# A nanobody against a Lysobacter DUF7674 family protein

The surface that the nanobody covered on this Lysobacter DUF7674 family protein was mostly helical, with a few loop residues, and mixed aromatic and aliphatic side chains with charged ones. All structures here were computed, and every verdict on binding came from prediction rather than measurement.

Target sequence: MNYDQAAMELASRVRRRFPEEASRTDLWLEERGSADLPQSGYLWIEAFAGRVTDAVRDRRSANVIELTGFFAVEYREGSAAVQHIIDVAFAENILFGIDADARRWAWPHIATAIRQLYAGIWGVPRP

Starting nanobody: QVQLQESGGGLVQPGGSLRLSCAASGTISEIYTTGWYRQAPGKERELVASIKVYMGIQYAESVEGRFTISRDNVKNTLYLQMNSLKPEDTAMYYCRDPGGNSWGQGTQVTVSS

Backbone model:
């Protein structure tokens, strides 16, 4: 099963909604040699989750709400393929490398559908 | 369609070492997100280590310094070298390819004296 077409289409919608965050994601990937690797919508969405991670580190609650809220809408309205990509590429990775205090702070700001996906793999962050 | 097969688990004394392998069947020209997860009886499944194309290697705090994840792209095999094993490392260990929505069948690691 190859979900990459759905991921590329999702990435296009993300780029239109969040052009500044998308540009930072492109630069982040370029700095890590993306020009030398095959194009992948999955890997782009995975990298974009880092924009939520950045917002959490900086305690920027409005960005956490906006970013995760967009993906929650895409999840509710999306195909099974889009739902899978949001689960394993985005939701799984939004708190990657974040310490426990930051995860607890972030939890109420993350859209409910995205929290549920995250908790399905990692459990709910504890107080 | 990619299938994953873990191996290398077993019974070991505290302080011992094991090397887990995860062989992939089919074509994996690119491992999107791959990692080792574990689940002990009565506990939630947890990430142990991951290796990602752009984000690099991450370890759970409980295994950092003791476990090493690596990948052999020629053999399409993911490894987890586990050193200084403790009883709390006892669990079923799984590898995962979330891009293909795949889990392996698991390999049991038991650490007891």
């Amino acid at each position: 099963m190859n979900y990459d077409q759905a991921a590329m289409e999702l990435a296009s919608r993300v780029r239109r909604r969040f052009p500044e965050e998308a540009s930072r994601t492109d630069l982040w990937l370029e700095e890590r040699g993306s020009a030398d690797l095959p194009q992948s919508g999955y890997l782009w969405i995975e990298a974009f989750a880092g924009r939520v991670t950045d917002a959490v580190r900086d305690r920027r609650s409005a960005n956490v709400i906006e970013l995760t809220g967009f993906f929650a809408v895409e999840y509710r309205e999306g195909s099974a393929a889009v739902q899978h990509i949001i689960d394993v590429a985005f939701a799984e990775n939004i708190l990657f490398g974040i310490d426990a205090d930051a995860r607890r702070w972030a939890w109420p700001h993350i859209a409910t559908a995205i929290r549920q996906l995250y908790a399905g793999i990692w459990g709910v962050p504890r107080p | 369609q990619v299938q994953l097969q873990e191996s290398g688990g077993g019974l070991v004394q505290p302080g011992g070492s094991l090397r887990l392998s995860c062989a992939a069947s089919g074509t994996i020209s690119e491992i999107y997100t791959t990692g080792w997860y574990r689940q002990a009886p009565g506990k939630e499944r947890e990430l142990v280590a991951s290796i990602k194309v752009y984000m690099g290697i991450q370890y759970a705090e409980s295994v950092e310094g003791r476990f090493t994840i690596s990948r052999d792209n020629v053999k399409n095999t993911l490894y987890l070298q586990m050193n200084s094993l403790k009883p709390e490392d006892t669990a079923m260990y799984y590898c995962r390819d979330p891009g293909g929505n795949s889990w392996g069948q698991g390999t049991q690691v038991t650490v007891s004296s």

Residues are numbered sequentially along each chain, without an antibody numbering scheme. Each round was made from, and compared with, the current lead, initially the starting nanobody.

Round 1. With asparagine in place of Tyr54 in the binder's CDR2 loop, the design ranked worse. The tyrosine had rested against the target's Trp28, Leu29, Arg32, Ser34, Leu37 and Leu43, whereas the variant could not be docked with confidence. A short amide was probably a poor substitute for a ring on this largely hydrophobic patch.

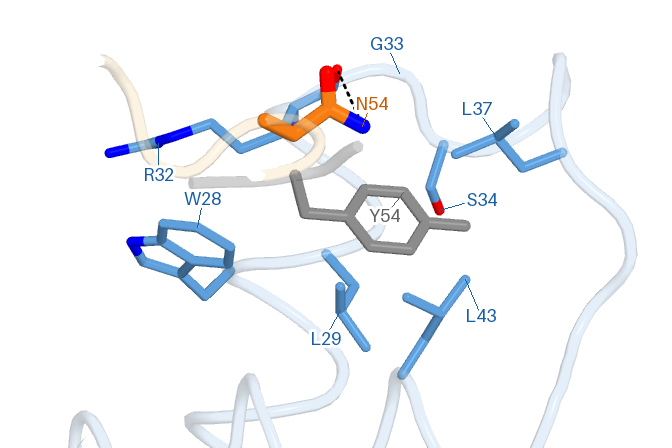
Asparagine in place of Tyr54 near target Trp28, Leu37 and Leu43, with the old side chain gray, the new one orange and target residues blue. Only one of the repeated predictions is pictured each time, with dashes for its possible hydrogen bonds; the text goes by what most predictions agree on, which may be fewer bonds.

Round 2. Leucine in place of Tyr32 in CDR1, with alanine in place of Val53 and proline in place of Met55 in CDR2, underperformed in silico. Tyr32 had touched target Tyr42 and Leu43, Val53 had touched Leu43, and Met55 had lain against Trp28, Glu46 and Phe96. No reliable binding mode emerged, and no single replacement could be blamed.

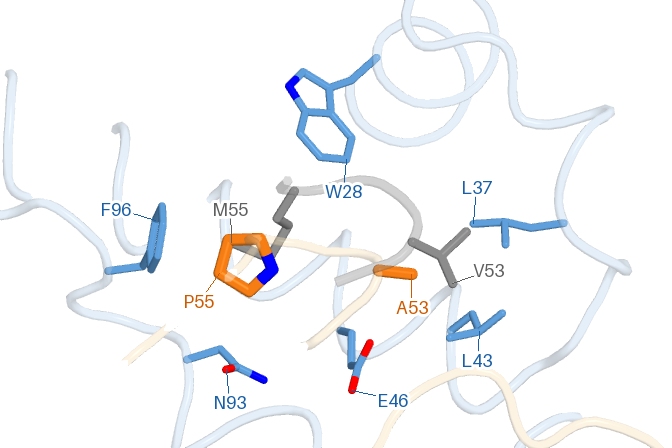
Proline in place of Met55 and alanine in place of Val53, near target Trp28, Leu43 and Phe96.

Round 3. Proline in place of Tyr32, arginine in place of Lys52 in CDR2 and arginine in place of Gly99 in CDR3 left the ranking about the same. Arg52 kept lysine's salt bridge to target Glu46 and hydrogen bond to Asn93, lost Phe96 and added a bridge to Glu92. Arg99 paired with target Asp4, while Pro32 made no lasting contact. Gains and losses may have cancelled, and the lead stayed.

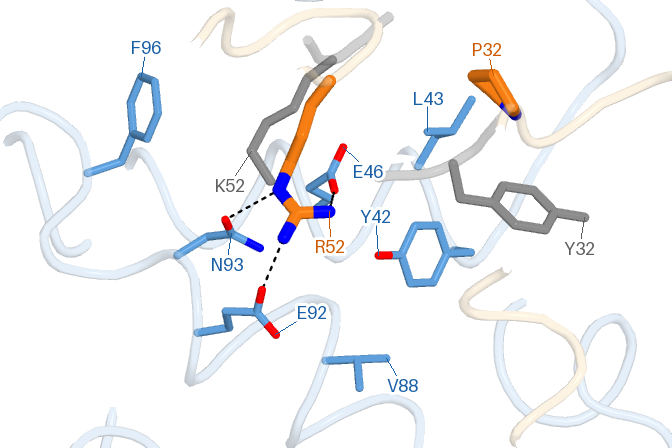
Arginine in place of Lys52 and proline in place of Tyr32, near target Tyr42, Glu46 and Glu92.

Round 4. Computed binding went down with leucine in place of Ser50, histidine in place of Tyr54 and serine in place of Asn101. Ser50 had made no steady contact, and Asn101 had leaned on target His84. The new complex was too uncertain to read, though round 1 made the lost tyrosine a plausible cause.

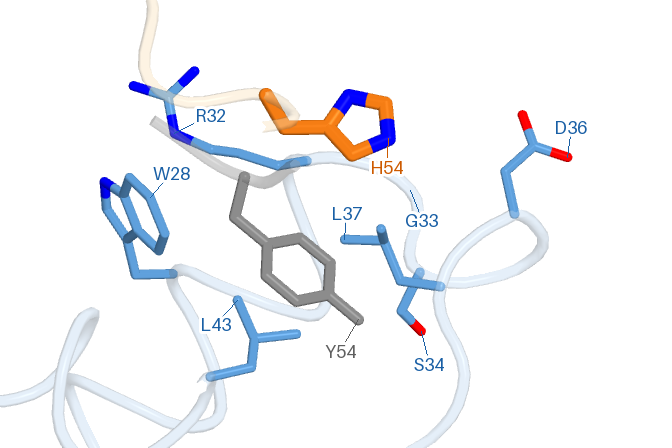
Histidine in place of Tyr54, near target Trp28, Arg32 and Leu37.

Round 5. Glutamine in place of Tyr32, leucine in place of Lys52 and methionine in place of Gly100 ranked far worse. No dependable pose remained. Leucine could not supply lysine's bonds to target Glu46 and Asn93, which may have mattered, but that replacement was never tested alone.

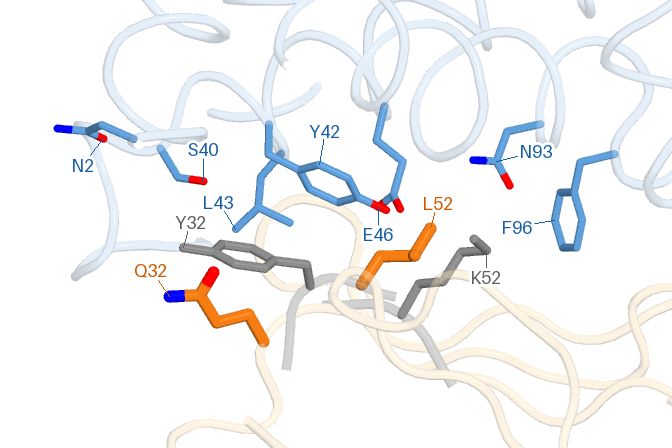
Leucine in place of Lys52 and glutamine in place of Tyr32, near target Tyr42, Glu46 and Asn93.

Round 6. With aspartate in place of Tyr32, glutamine in place of Tyr54 and leucine in place of Gly100, the modelled interface deteriorated. Two rings that had packed against the target were gone, and the binder's placement became uncertain. The three effects could not be separated.

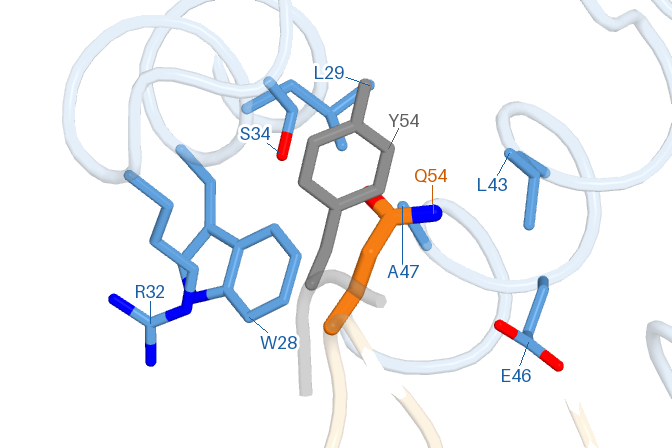
Glutamine in place of Tyr54, near target Trp28, Leu29 and Leu43.

Round 7. Serine in place of Arg96 in CDR3 made no real difference to computed binding. The arginine had only grazed target Val88 and the serine made no steady contact, so there was apparently little to lose. The lead was unchanged.

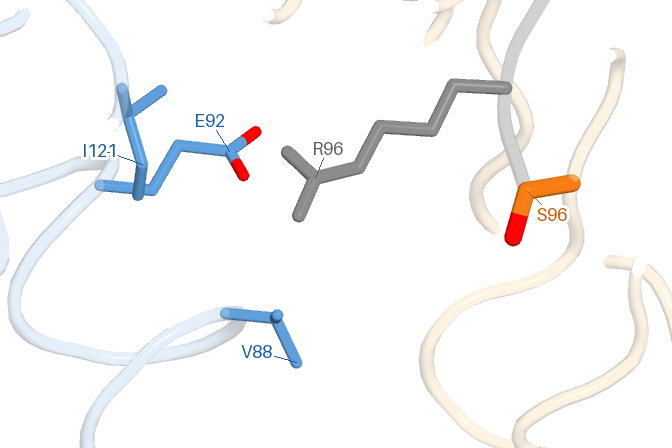
Serine in place of Arg96, near target Val88, Glu92 and Ile121.

Round 8. Alanine in place of Tyr54 underperformed in silico. It gave no trustworthy pose, suggesting that a small nonpolar group could not cover the patch around target Trp28 as the ring had.

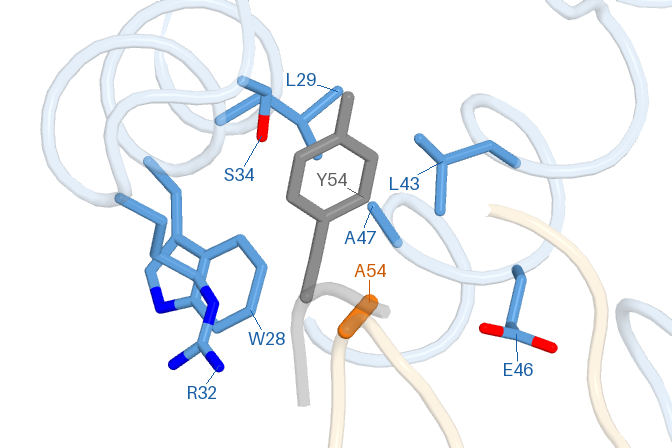
Alanine in place of Tyr54, near target Trp28, Leu29 and Leu43.

Round 9. Lysine in place of Tyr32, isoleucine in place of Thr33 and glycine in place of Ser50 ranked level with the current lead. None of the new residues held a contact, and Thr33's hydrogen bond to target Glu46 disappeared. The binder's Glu30 and Ile31 instead reached target Ser40 and Tyr42, respectively, perhaps compensating. The replacements were not kept.

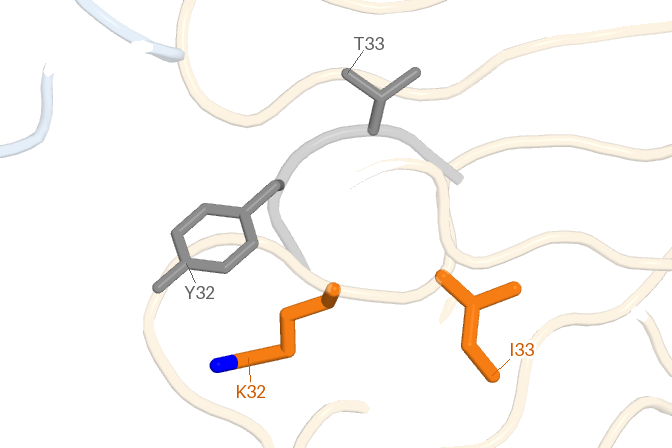
Isoleucine in place of Thr33 and lysine in place of Tyr32, with the old binder laid onto the new pose and no target residue close enough to draw.

Round 10. Tyrosine in place of Gly100 in CDR3 outperformed the current lead in silico. Glycine had made no steady contact, and the ring only brushed target Met1 and Tyr3. Packing against target Tyr42 passed from the binder's Thr33 to Pro98. The loop may have settled differently, but these small changes did not clearly explain the gain. Tyr100 was carried forward.

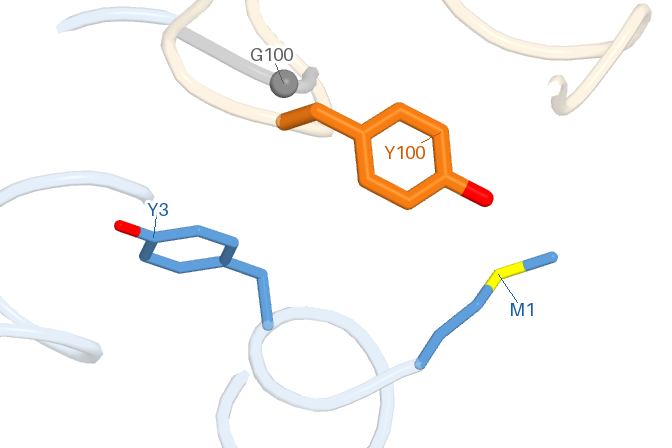
Tyrosine in place of Gly100, near target Met1 and Tyr3.

Round 11. Leucine in place of Pro98 ranked worse. Proline had packed against target Tyr42 and Val88, with a backbone hydrogen bond to His84. Leucine kept only Val88, suggesting that the backbone had shifted from a useful position.

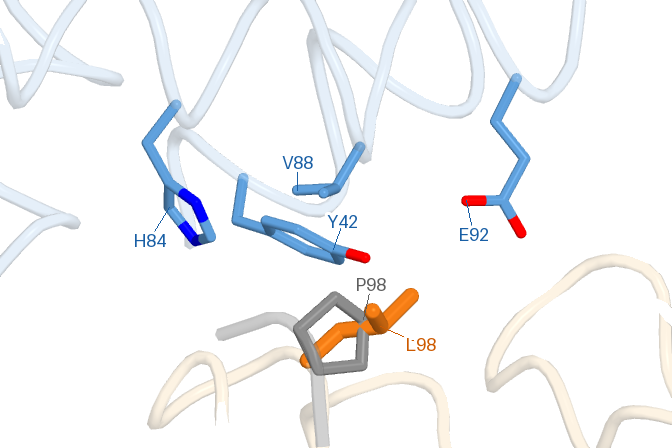
Leucine in place of Pro98, near target Tyr42, His84 and Val88.

Round 12. Computed binding held steady with arginine in place of Tyr32. In the current lead that tyrosine no longer had a stable contact, and arginine found none either, which probably explained the tolerance. Tyrosine stayed.

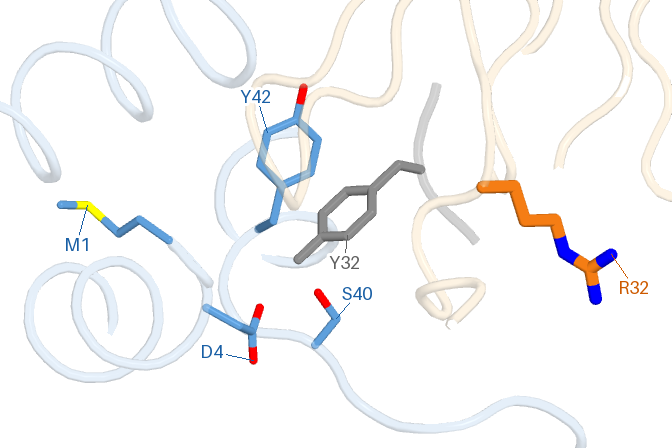
Arginine in place of Tyr32, near target Asp4, Ser40 and Tyr42.

Round 13. With threonine in place of Ile57 in CDR2, lysine in place of Pro98 and glutamate in place of Gly99, the modelled interface improved greatly. Lys98 retained the backbone bond to target His84 and formed a salt bridge with Glu92. Glu99, where glycine had barely reached the target, hydrogen-bonded to Ser40 and packed against Tyr42, despite lying near the like-charged Asp4. Thr57 just grazed target Phe96. Elsewhere, the binder's Tyr32 gained Leu37, Pro38 and Leu43, while its Ile31 lost Leu43 and its Lys52 lost the Glu46 bridge. The new CDR3 contacts offered a plausible explanation, but the credit belonged to the set, and all three were carried forward.

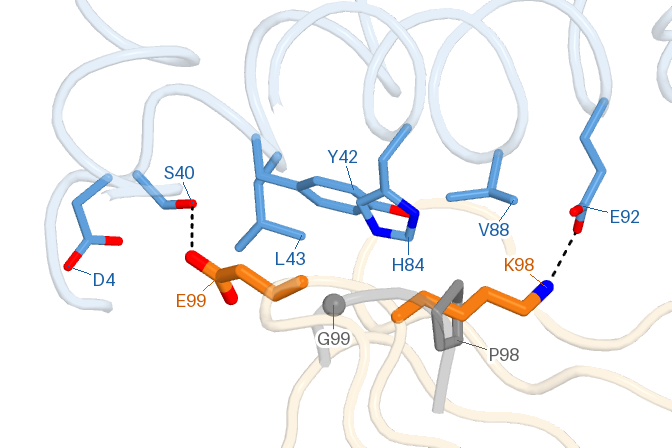
Lysine in place of Pro98 and glutamate in place of Gly99, near target Ser40, Tyr42, His84 and Glu92.

Round 14. Tyrosine in place of Glu99 lowered computed binding. It exchanged target Ser40 and Tyr42 for Asn2, Tyr3 and Asp4. The binder also lost Tyr32's contact with Leu37, Thr33's with Leu43 and Tyr100's hydrogen bond to Asp4. The ring seemed to draw the loop toward the target's N-terminus at its neighbours' expense.

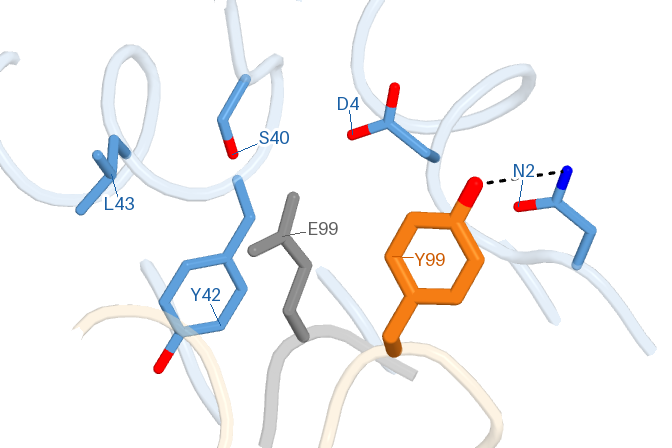
Tyrosine in place of Glu99, near target Asn2, Asp4 and Tyr42.

Round 15. Serine in place of Thr33 ranked better. It preserved the hydrogen bond to target Glu46 but gave up packing against Tyr42 and Leu43, and the binder's Val53 also left Leu43. Fewer contacts did not explain a gain, though removing a methyl group may have eased a tight fit. Ser33 joined the lead.

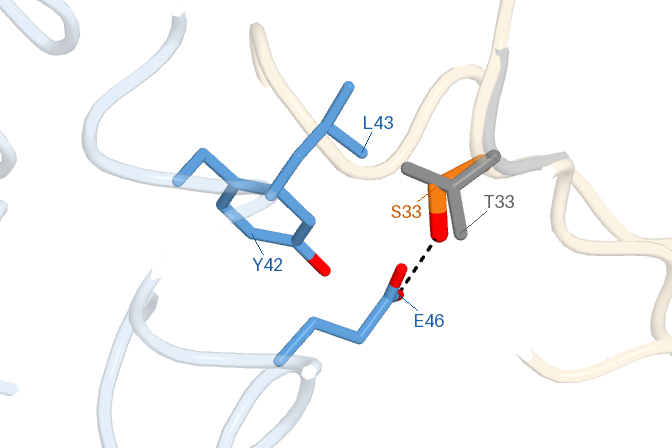
Serine in place of Thr33, near target Tyr42, Leu43 and Glu46.

Round 16. Arginine in place of Glu99 performed about the same in silico and was not kept. It retained the packing against target Tyr42, shedding both the Ser40 bond and the like-charge pairing with Asp4, while the binder's Val53 regained Leu43. Reaching Tyr42, which tyrosine had failed to do, appeared more important than the sign of the charge.

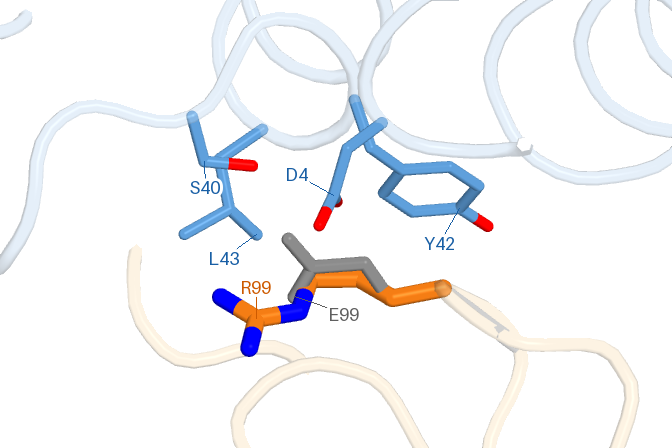
Arginine in place of Glu99, near target Asp4, Ser40 and Tyr42.

Round 17. Valine in place of Thr57 left the modelled interface much as it was. Both similarly shaped side chains merely skimmed target Phe96, so the hydroxyl seemed unimportant. Threonine remained.

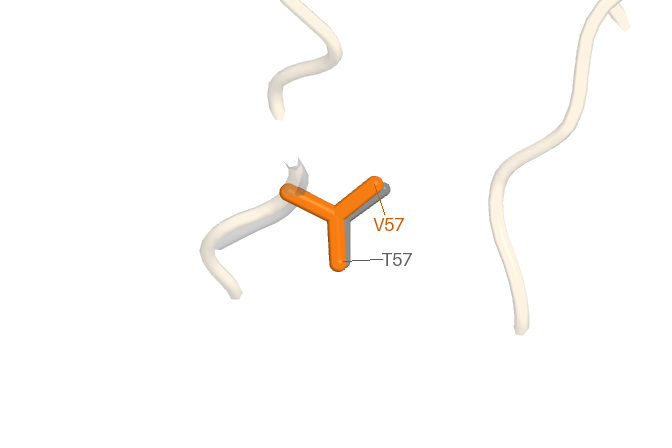
Valine in place of Thr57, with no target residue close enough to draw.

Round 18. With glycine in place of Tyr54, computed binding fell. The ring's broad packing shrank to faint contact with target Trp28 and Arg32, and the binder's Met55 lost Trp28 too. New contacts from binder Ser33 to target Tyr42 and binder Glu61 to target Arg126 evidently did not compensate.

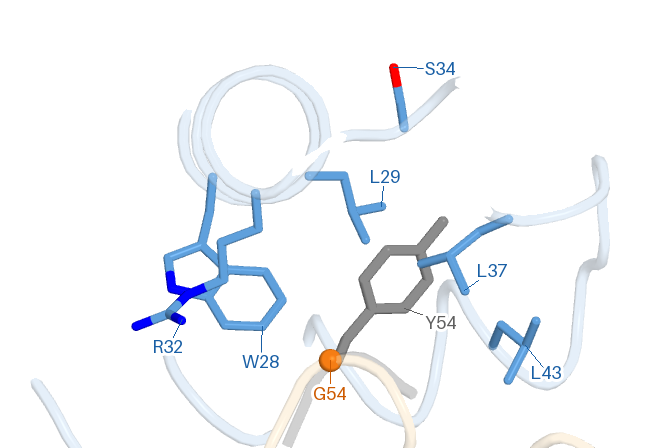
Glycine in place of Tyr54, near target Trp28, Arg32 and Leu37.

Round 19. Leucine in place of Ser33 ranked far worse. The hydrogen bond to target Glu46 vanished and CDR1 rearranged: the binder's Tyr32 left Leu37, Pro38 and Leu43 for Tyr42, while its Ile31 met Tyr42 and Leu43. Isoleucine had also lost that bond in round 9 without a net penalty, alongside other replacements, so the displaced loop may have mattered as much as the missing hydroxyl.

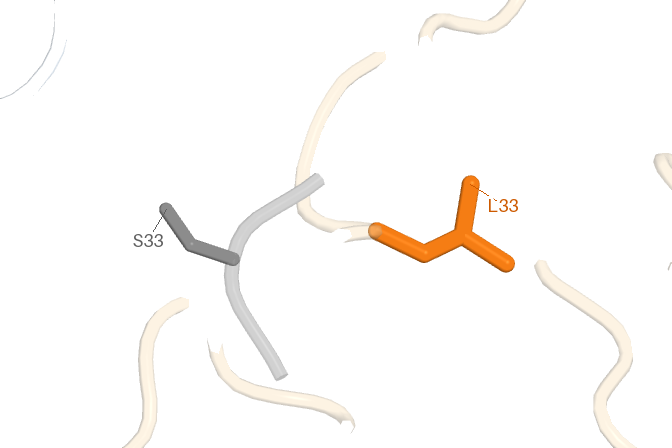
Leucine in place of Ser33, with the old binder laid onto the new pose and no target residue close enough to draw.

The best design was the lead from round 15, carrying Ser33, Thr57, Lys98, Glu99 and Tyr100. It ranked far better than the start, with a confidently predicted interface.

Final nanobody: QVQLQESGGGLVQPGGSLRLSCAASGTISEIYSTGWYRQAPGKERELVASIKVYMGTQYAESVEGRFTISRDNVKNTLYLQMNSLKPEDTAMYYCRDKEYNSWGQGTQVTVSS

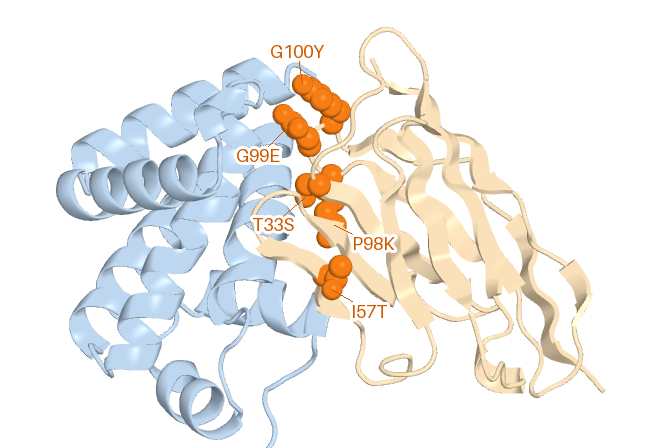
The final complex, with the target pale blue, the binder pale orange and side chains that differ from the start as orange spheres.

The predictions favored, most consistently, tyrosine at binder position 54, spread over the target's Trp28, Leu29, Leu37 and Leu43, with Met55 beside it and Tyr32 against the same patch's edge. They favored a small hydroxyl side chain at 33 for target Glu46, and positive residues at 52 and 98 near target Glu46 and Glu92, although those charges were never isolated. In CDR3 they favored a backbone bond from 98 to target His84, a long side chain of either charge at 99 against Tyr42, and tyrosine at 100 by the target's N-terminus. Positions 57 and 96 tolerated the replacements tried. The changes to avoid, on these predictions, were smaller side chains at 54, leucine at 33 or 98, and tyrosine at 99.